# Notebook: a nanobody on the helix-loop-helix face of Complexin-2

The surface under study was a mixed patch of Complexin-2. Greasy and aromatic side chains lay beside a cluster of acidic ones, spread over parts of several helices, the loop joining two of them, and a loop near the start of the chain. The binder covering it was a nanobody, a single antibody domain that reaches its target through three variable loops (CDR1 to CDR3), here with help from the framework.

Target, Complexin-2: MALCYQPDQYPELLKSYMQEAYAALEHEDQHHYEMAVSKITMELKYLVKSHFLTDGEAEEMKSYFWGQVV

Starting binder: QVQLQESGGGSVQAGGSLTLSCAASGYTSSIIRMGWFRQAPGKENEGVAAIEWSSGAATYADSVKGRFTISRDNAKDTVYLRMNSLKPEDTAIYYCASVDRNRRNGPLAIYWGQGTQVTVSS

Modelled complex:
């Protein structure tokens, strides 16, 4: 399955959390997937607060990850 | 694959100045924004400054406003951070970062450099 966001293209914390998310998805572990995506969401909020990402950019990434569980 | 390489770090006395550079190489045609973060020992990562690639609009952390200036050279895919009136509190590893979109309407990509050390002695 082709993954939209490749962890190796991201700085630490996002990289680790994306790896957790994709491992959970591969093992069909919904609970751990949701925990990992929550961590991704928190880091994205930090990047918006730091003026590095716009709200729209962060929402784009957030929507991708939350959509995978459907 | 894009690589970011920081340079210009070093040791200076309080009140001194340094200019950091970060060159992007590889497939770089879609840079949206570049910026600088820093991490002091035992502290959390802090956003320092960011610059919109096309417009040149800059943002700064409150802790560095008036002392640091971010700029870019679109032709060289390079961002700069001119740091004046340096304080011991500015001591940190400084990381360059970029937000890119590999193709129009494709997913975002975020790249992070290896970091360059800045040490400010009192």
């Amino acid at each position: 399955m082709a993954l939209c966001y490749q962890p190796d293209q991201y700085p630490e914390l996002l990289k680790s959390y994306m790896q957790e998310a994709y491992a959970a998805l591969e093992h069909e572990d919904q609970h751990h997937y949701e925990m990992a995506v929550s961590k991704i969401t928190m880091e994205l909020k930090y990047l918006v607060k730091s003026h590095f990402l716009t709200d729209g950019e962060a929402e784009e990434m957030k929507s991708y990850f939350w959509g995978q569980v459907v | 694959q894009v690589q970011l390489q920081e340079s210009g770090g070093g040791s200076v006395q309080a009140g001194g100045s340094l200019t950091l550079s970060c060159a992007a190489s590889g497939y770089t045609s879609s840079i949206i924004r570049m910026g600088w973060f820093r991490q002091a020992p035992g502290k959390e990562n802090e956003g320092v400054a960011a610059i919109e690639w096309s417009s040149g609009a800059a943002t700064y952390a409150d802790s560095v406003k008036g002392r640091f200036t971010i700029s870019r050279d679109n032709a060289k895919d390079t961002v700069y951070l001119r740091m004046n009136s340096l304080k011991p509190e500015d001591t940190a590893i400084y990381y360059c970062a970029s937000v890119d979109r590999n193709r129009r309407n494709g997913p975002l990509a975020i790249y992070w450099g290896q970091g360059t050390q800045v040490t400010v002695s009192s």

Residues were numbered sequentially along each chain shown. Structures and effects alike were computed, not measured: each effect came from comparing how a structure prediction model scored the interface before and after a change.

On the target, the loop residues H51, F52, L53 and T54 sat between a helix carrying Y46, L47 and S50 and another carrying E57, E60 and M61. The loop residues C4, Y5, Q9, Y10 and P11 formed the far edge, near L14. In the starting model, the binder's CDR3 covered most of this ground. Its CDR1 residue R33 reached F52 and E57, framework residues F37 and N45 met the Y46 helix, and T59 in CDR2 touched H51.

Each step below tried one mutation on the running best, the strongest predicted design up to that point.

## Step 1: S98→I

S98 sat early in the binder's CDR3, only grazing the target's F52. The mutation replaced a small polar side chain with a larger, branched greasy one.

Per the model, S98→I probably did not alter affinity for the target, so the starting design remained the running best. I98 still only grazed F52, and a hydrogen bond between the binder's N45 and the target's Y46 disappeared. The added greasy surface probably counted for little because it found no firm contact.

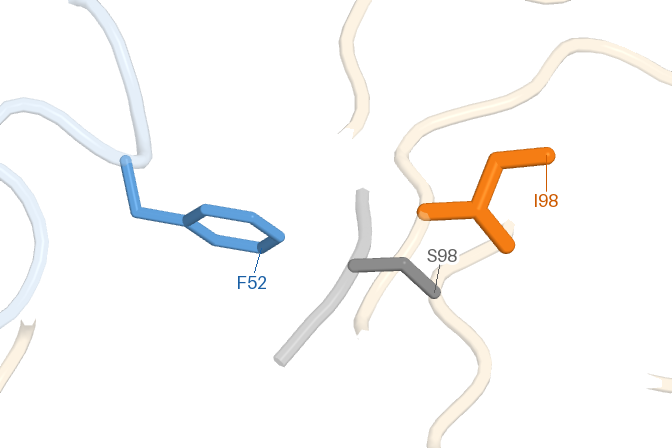
S98→I on the binder near F52 of the target, with the old side chain in gray, the new one in orange and the target residue in blue. Here and below, any dashes link polar atoms that lie close in one sampled model; the text goes by what most predictions agree on, which may be fewer bonds.

## Step 2: R101→K

In CDR3, R101 formed a salt bridge with E60 on the target. Lysine kept the positive charge but carried it on a different, slimmer head group.

For the R101→K variant, predicted affinity for the target relative to the running best stayed level, and the starting design was kept. K101 had only a marginal contact with E60. N45 again lost its hydrogen bond to Y46, and L108 no longer packed against M61. A positive charge near an acidic residue may have been enough to hold the prediction steady.

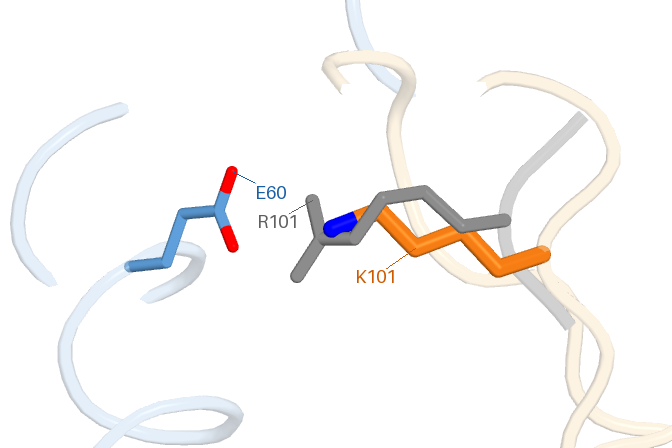
R101→K on the binder, shown with E60 of the target.

## Step 3: L108→A

L108, late in CDR3, made a hydrogen bond to the target's Y10 through its backbone, while its side chain packed against E57 and M61. Alanine cut that side chain back to a single methyl group.

With L108→A applied, binding to the target was presumably maintained, and the starting design stayed in place. A108 kept the backbone hydrogen bond but lost the side-chain packing. The neighboring I110 gained a backbone-to-backbone hydrogen bond with Q9, while N45 lost its bond to Y46. The leucine side chain apparently contributed little here, or its loss was offset elsewhere.

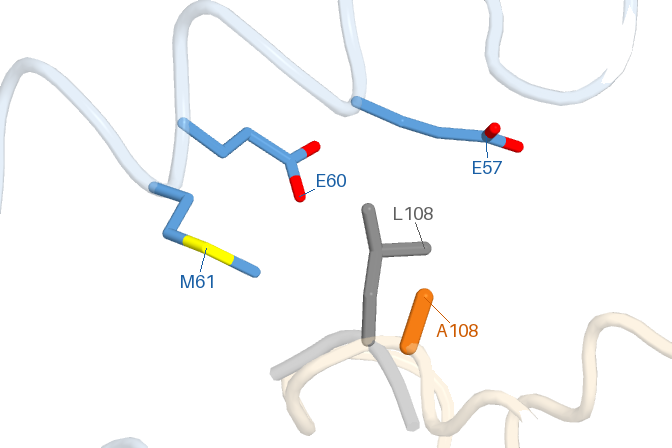
L108→A on the binder, with E57, E60 and M61 of the target.

## Step 4: R33→T

R33 in CDR1 did several jobs: its side chain hydrogen-bonded to the backbone of the target's F52, packed against F52, and formed a salt bridge with E57. Threonine is shorter and uncharged.

Per the model, R33→T probably lowered affinity for the target, so the mutation was dropped. The model could not place T33 with confidence, so its new contacts can't be read in detail. The likeliest reason is the missing positive charge, since threonine can't form a salt bridge with E57.

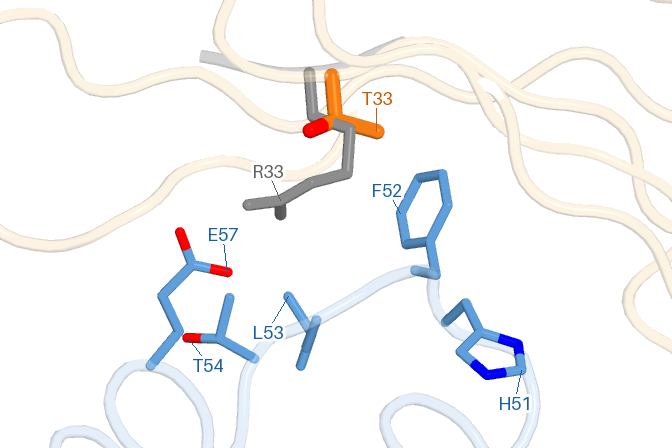
R33→T on the binder, with H51, F52, L53, T54 and E57 of the target.

## Step 5: L108→F

This step returned to L108, with its backbone hydrogen bond to Y10 and its packing on E57 and M61. Phenylalanine put a broad aromatic ring where the leucine had been.

For the L108→F variant, predicted affinity for the target relative to the running best rose by a large margin. F108 was carried forward in the new running best. It kept the backbone bond and the old packing, and also packed against Y10 and L53. Nearby, I110 gained a backbone-to-backbone hydrogen bond with Q9 and exchanged packing on L53 for packing on F52. The larger aromatic surface probably suited this greasy, partly aromatic pocket better.

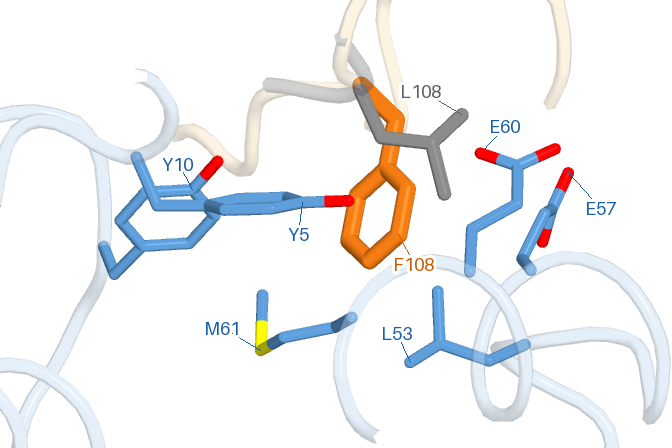
L108→F on the binder, with Y5, Y10, L53, E57, E60 and M61 of the target.

## Step 6: R33→S

R33 still held F52 and E57 in the new running best. Serine, like threonine, is small and uncharged, though it can form hydrogen bonds.

With R33→S applied, binding to the target was presumably reduced, and strongly so; R33 was retained. S33 did keep a side-chain hydrogen bond to the backbone of F52, but the packing there and the salt bridge with E57 were gone. I32 moved into contact with E57, while F37 lost its packing on Y46 and S50. One hydrogen bond apparently could not make up for the lost charge and bulk.

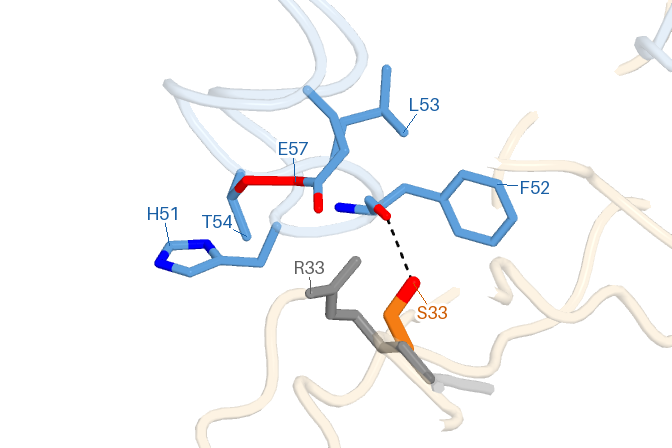
R33→S on the binder, with H51, F52, L53, T54 and E57 of the target.

## Step 7: P107→F

P107 in CDR3 packed against C4 and Y5 in the target's early loop. The mutation exchanged a compact, rigid residue for a large aromatic one, right beside F108.

Per the model, P107→F probably lowered affinity for the target, and by a wide margin, so P107 stayed. F107 still packed on C4 and Y5 and even added L3. The contacts therefore don't explain the drop. The cost may lie in the loss of proline's rigidity or in the extra bulk.

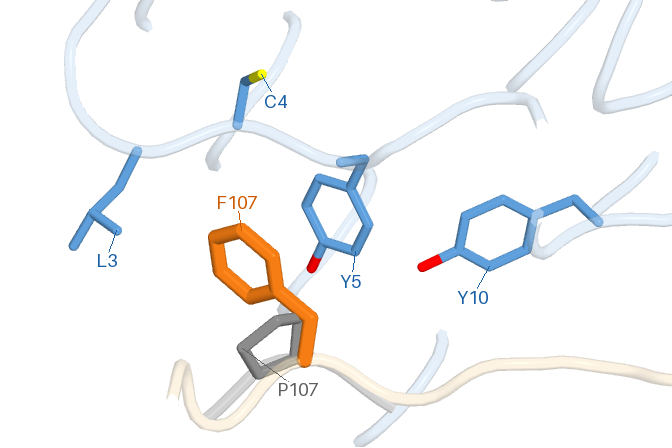
P107→F on the binder, with L3, C4, Y5 and Y10 of the target.

## Step 8: R101→M

R101 again started from its salt bridge with E60. Methionine is also long and flexible, but it carries no charge.

For the R101→M variant, predicted affinity for the target relative to the running best fell, and R101 was kept. M101 held no steady contact with the target. With length largely preserved and charge removed, the charge looks like the feature that mattered, in keeping with the level result for lysine.

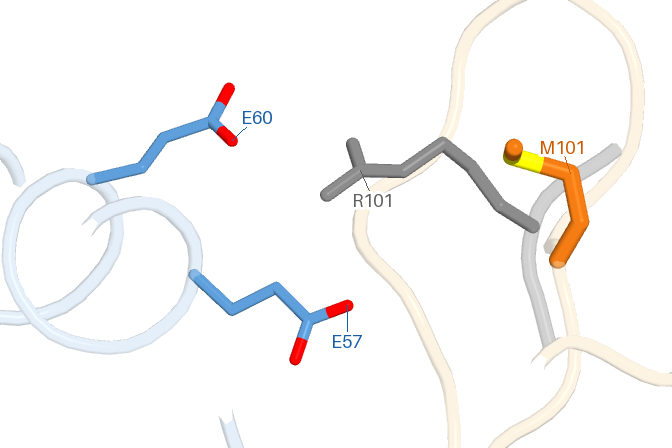
R101→M on the binder, with E57 and E60 of the target.

## Step 9: A109→I

A109 lay between F108 and I110 in CDR3, its small side chain packed against the target's Q9. Isoleucine offered much more greasy surface at the same spot.

With A109→I applied, binding to the target was presumably enhanced. The running best now carried I109 alongside F108. I109 packed on Q9, just as alanine had, and no new partner appeared. The likely gain was fuller greasy coverage of the same contact, though the contact pattern alone doesn't prove it.

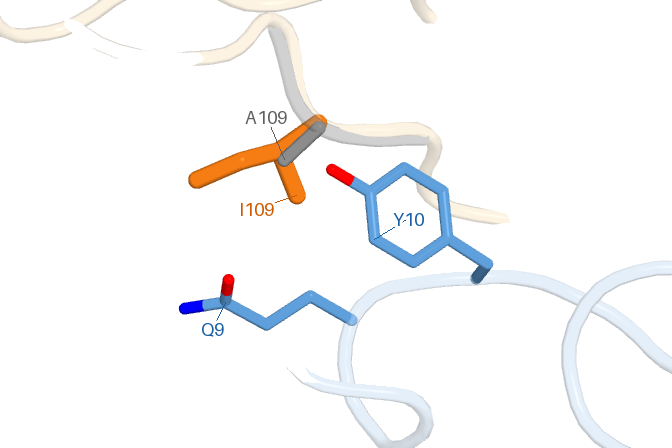
A109→I on the binder, with Q9 and Y10 of the target.

## Step 10: R103→S

R103 sat in the middle of CDR3 without a steady contact to the target. Serine removed both its length and its charge.

Per the model, R103→S probably did not alter affinity for the target, and the running best was unchanged. S103 also made no steady contact. A side chain that isn't engaged has little to lose, which probably explains the level result.

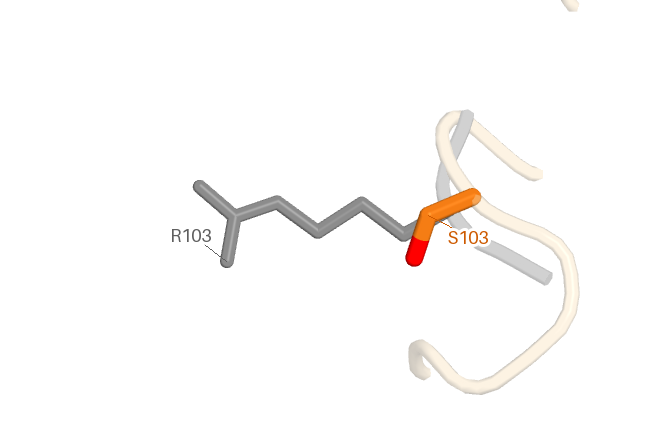
R103→S on the binder; no target residue is close enough to be drawn.

## Step 11: S98→D

S98 still only brushed F52. Aspartate is not much larger than serine but brings a negative charge.

For the S98→D variant, predicted affinity for the target relative to the running best fell, so S98 remained. D98 touched F52 as lightly as before, and a hydrogen bond from N45 to Y46 appeared without rescuing the prediction. A negative charge probably fits poorly beside greasy F52, on a surface that is already acidic nearby.

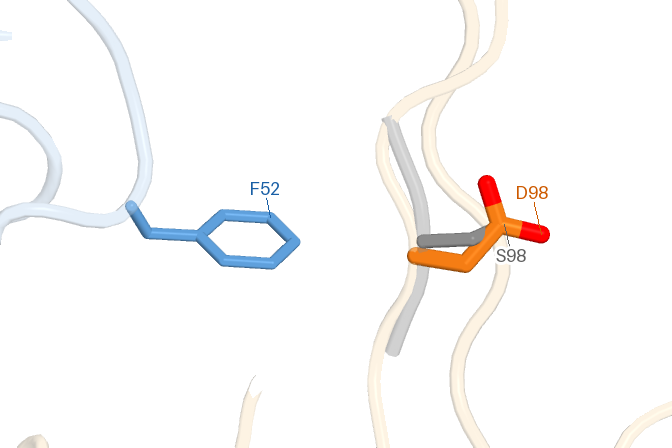
S98→D on the binder, shown with F52 of the target.

## Step 12: S98→F

The same lightly placed serine was replaced here by phenylalanine, whose ring could in principle have stacked on F52.

With S98→F applied, binding to the target was presumably reduced, and S98 was kept. F98 made no more than a glancing contact with F52. The ring was probably too large to settle at this spot, whereas isoleucine had been tolerated in the earlier background.

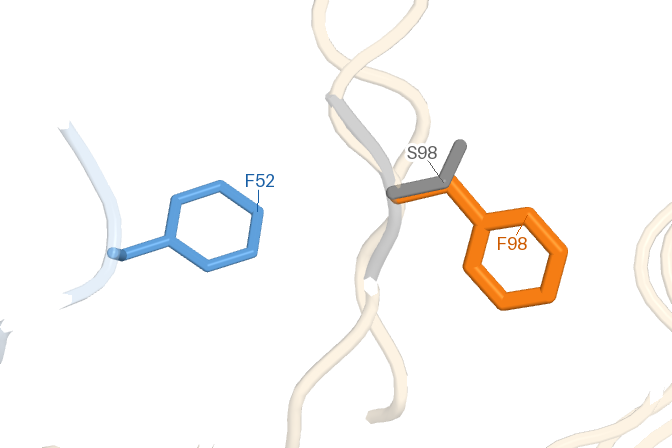
S98→F on the binder, shown with F52 of the target.

## Step 13: I110→L

I110, near the end of CDR3, shared a backbone-to-backbone hydrogen bond with Q9 and packed on Y10, P11 and F52. Leucine has the same number of atoms but branches at a different point.

Per the model, I110→L probably lowered affinity for the target, so I110 stayed. L110 kept every one of the listed contacts, which leaves the drop unexplained by them. A slightly poorer fit of the differently branched side chain is possible.

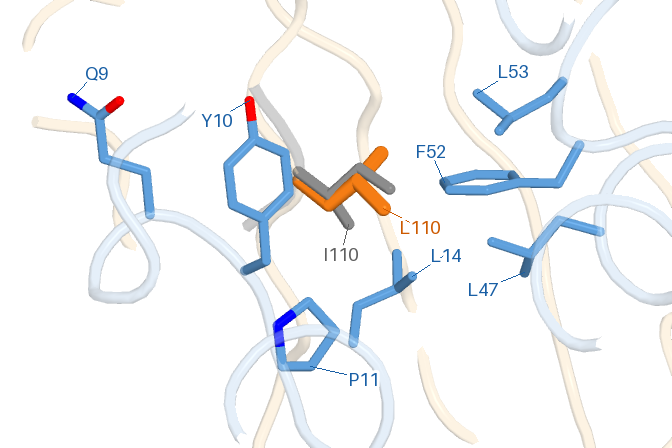
I110→L on the binder, with Q9, Y10, P11, L14, L47, F52 and L53 of the target.

## Step 14: I109→S

I109, brought in at step 9, packed against Q9. Serine exchanged that greasy bulk for a small polar group suited to hydrogen bonding.

For the I109→S variant, predicted affinity for the target relative to the running best fell, and I109 was kept. S109 formed a hydrogen bond with Q9, as did the binder's Y111. Even so, two new polar contacts did not offset the change, which suggests that greasy bulk is worth more here.

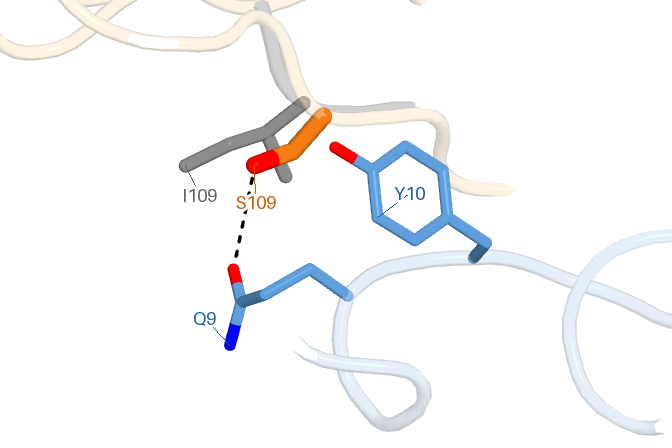
I109→S on the binder, with Q9 and Y10 of the target.

## Step 15: I32→Y

I32 in CDR1, next to R33, had only a faint contact with the target's E57. Tyrosine added an aromatic ring and a hydroxyl group.

With I32→Y applied, binding to the target was presumably reduced, so I32 remained. Y32 both packed on E57 and hydrogen-bonded to it, so the visible contacts improved while the prediction worsened. They don't explain the result; the added bulk may have carried a cost elsewhere.

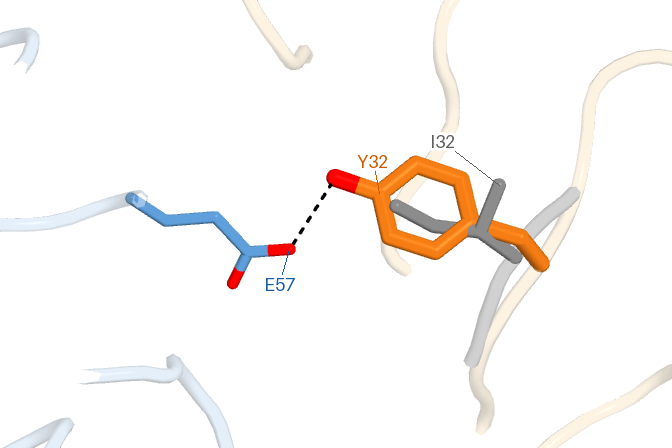
I32→Y on the binder, shown with E57 of the target.

## Step 16: V99→L

V99 in CDR3 packed against F52 and L53. Leucine is slightly longer and equally greasy.

Per the model, V99→L probably did not alter affinity for the target, and V99 was kept. L99 packed on the same two residues, and N45 gained a hydrogen bond to Y46. Similar greasy character probably preserved the contact.

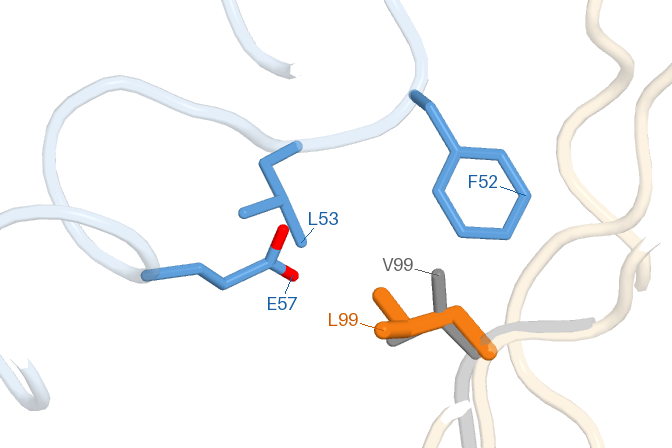
V99→L on the binder, with F52, L53 and E57 of the target.

## Step 17: S55→D

S55 in CDR2 had no steady contact with the target. Aspartate introduced a negative charge there.

For the S55→D variant, predicted affinity for the target relative to the running best stayed level, leaving the design as it was. D55 was equally unengaged, so its charge probably sat too far from the target to matter much.

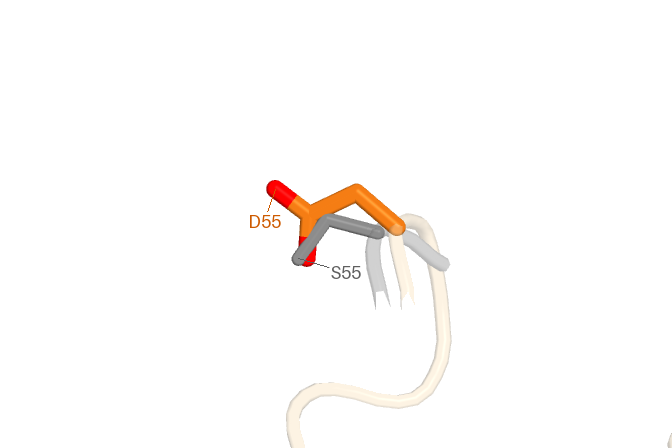
S55→D on the binder; no target residue is close enough to be drawn.

## Step 18: R101→Y

R101 still paired with E60. Tyrosine replaced its charge with an aromatic ring and a hydroxyl group.

With R101→Y applied, binding to the target was presumably reduced by a large margin, and R101 was kept. Y101 had no steady contact, although the binder's G47 gained a backbone hydrogen bond to Y46. The loss of positive charge near E60 is again the simplest explanation, perhaps compounded by the ring's shape.

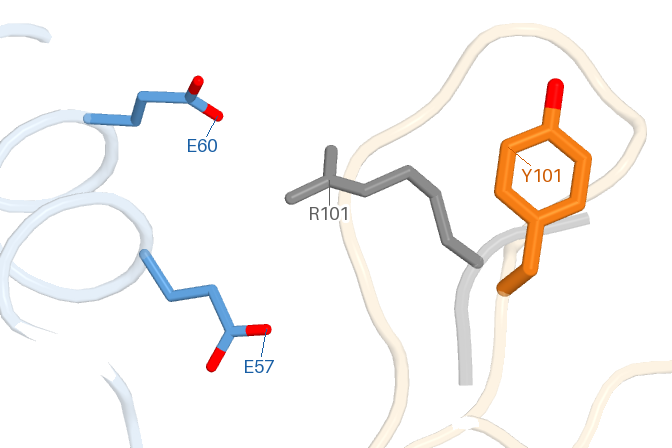
R101→Y on the binder, with E57 and E60 of the target.

## Step 19: V99→P

V99 packed on F52 and L53, as before. Proline is also nonpolar, but its ring restricts the backbone.

Per the model, V99→P probably lowered affinity for the target, again by a large margin, so V99 stayed. P99 kept F52 but lost L53. Farther away, F37 lost its packing on Y46 and S50, and N45 lost its backbone hydrogen bond to Y46. Proline's rigidity may have disturbed the loop, since greasy character alone was preserved.

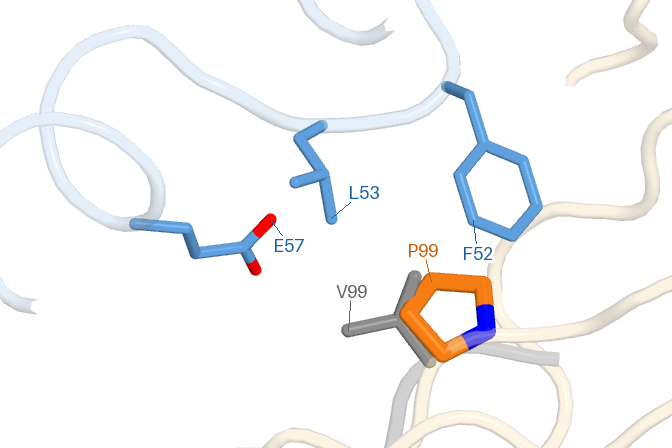
V99→P on the binder, with F52, L53 and E57 of the target.

## The design that remained

The best design overall differed from the start by two CDR3 mutations, L108→F and A109→I. Its interface was modelled with confidence, and its predicted affinity was far better than that of the starting design.

Final binder: QVQLQESGGGSVQAGGSLTLSCAASGYTSSIIRMGWFRQAPGKENEGVAAIEWSSGAATYADSVKGRFTISRDNAKDTVYLRMNSLKPEDTAIYYCASVDRNRRNGPFIIYWGQGTQVTVSS

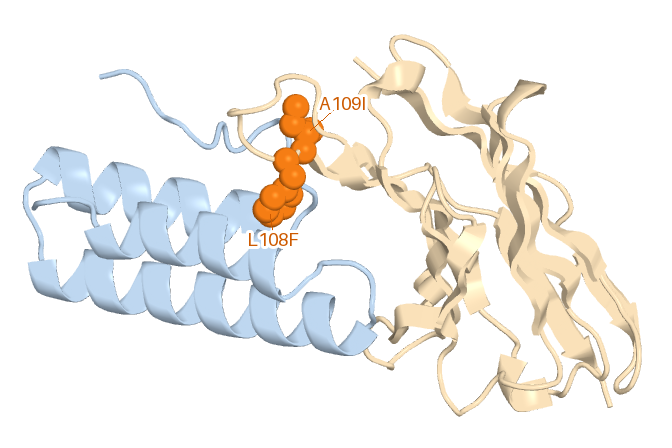
The whole final complex, with the target in pale blue, the binder in pale orange, and the side chains that differ from the start as orange spheres.

## What this target wants from a binder

The predictions favor positive charge facing the target's acidic helix. Position 33 favored arginine, which reached both E57 and F52; threonine and serine both fell short. Position 101 favored arginine near E60, with lysine about level in the starting background, while uncharged methionine and tyrosine lost ground.

They also favor greasy CDR3 side chains of the right shape. At 108, phenylalanine packed among Y10, L53, E57 and M61 and far outdid leucine, which was no better than alanine. At 109, isoleucine beat both alanine and serine against Q9. At 110, isoleucine was preferred to leucine, and at 99, valine and leucine were interchangeable. F37, N45, T59, A97 and W112 also touched the target but were never varied, so their importance remains open.

The predictions warn against proline at 99, phenylalanine at 107 in place of proline, tyrosine at 32, and aspartate or phenylalanine at 98. Positions 55 and 103, which lacked steady contacts, each tolerated the single change tried.

The broadest lesson is that more contacts did not guarantee a better prediction. F107, S109 and Y32 all gained interactions and still fell behind. On this surface, the predictions reward keeping the two arginines and filling the greasy patch with side chains that fit.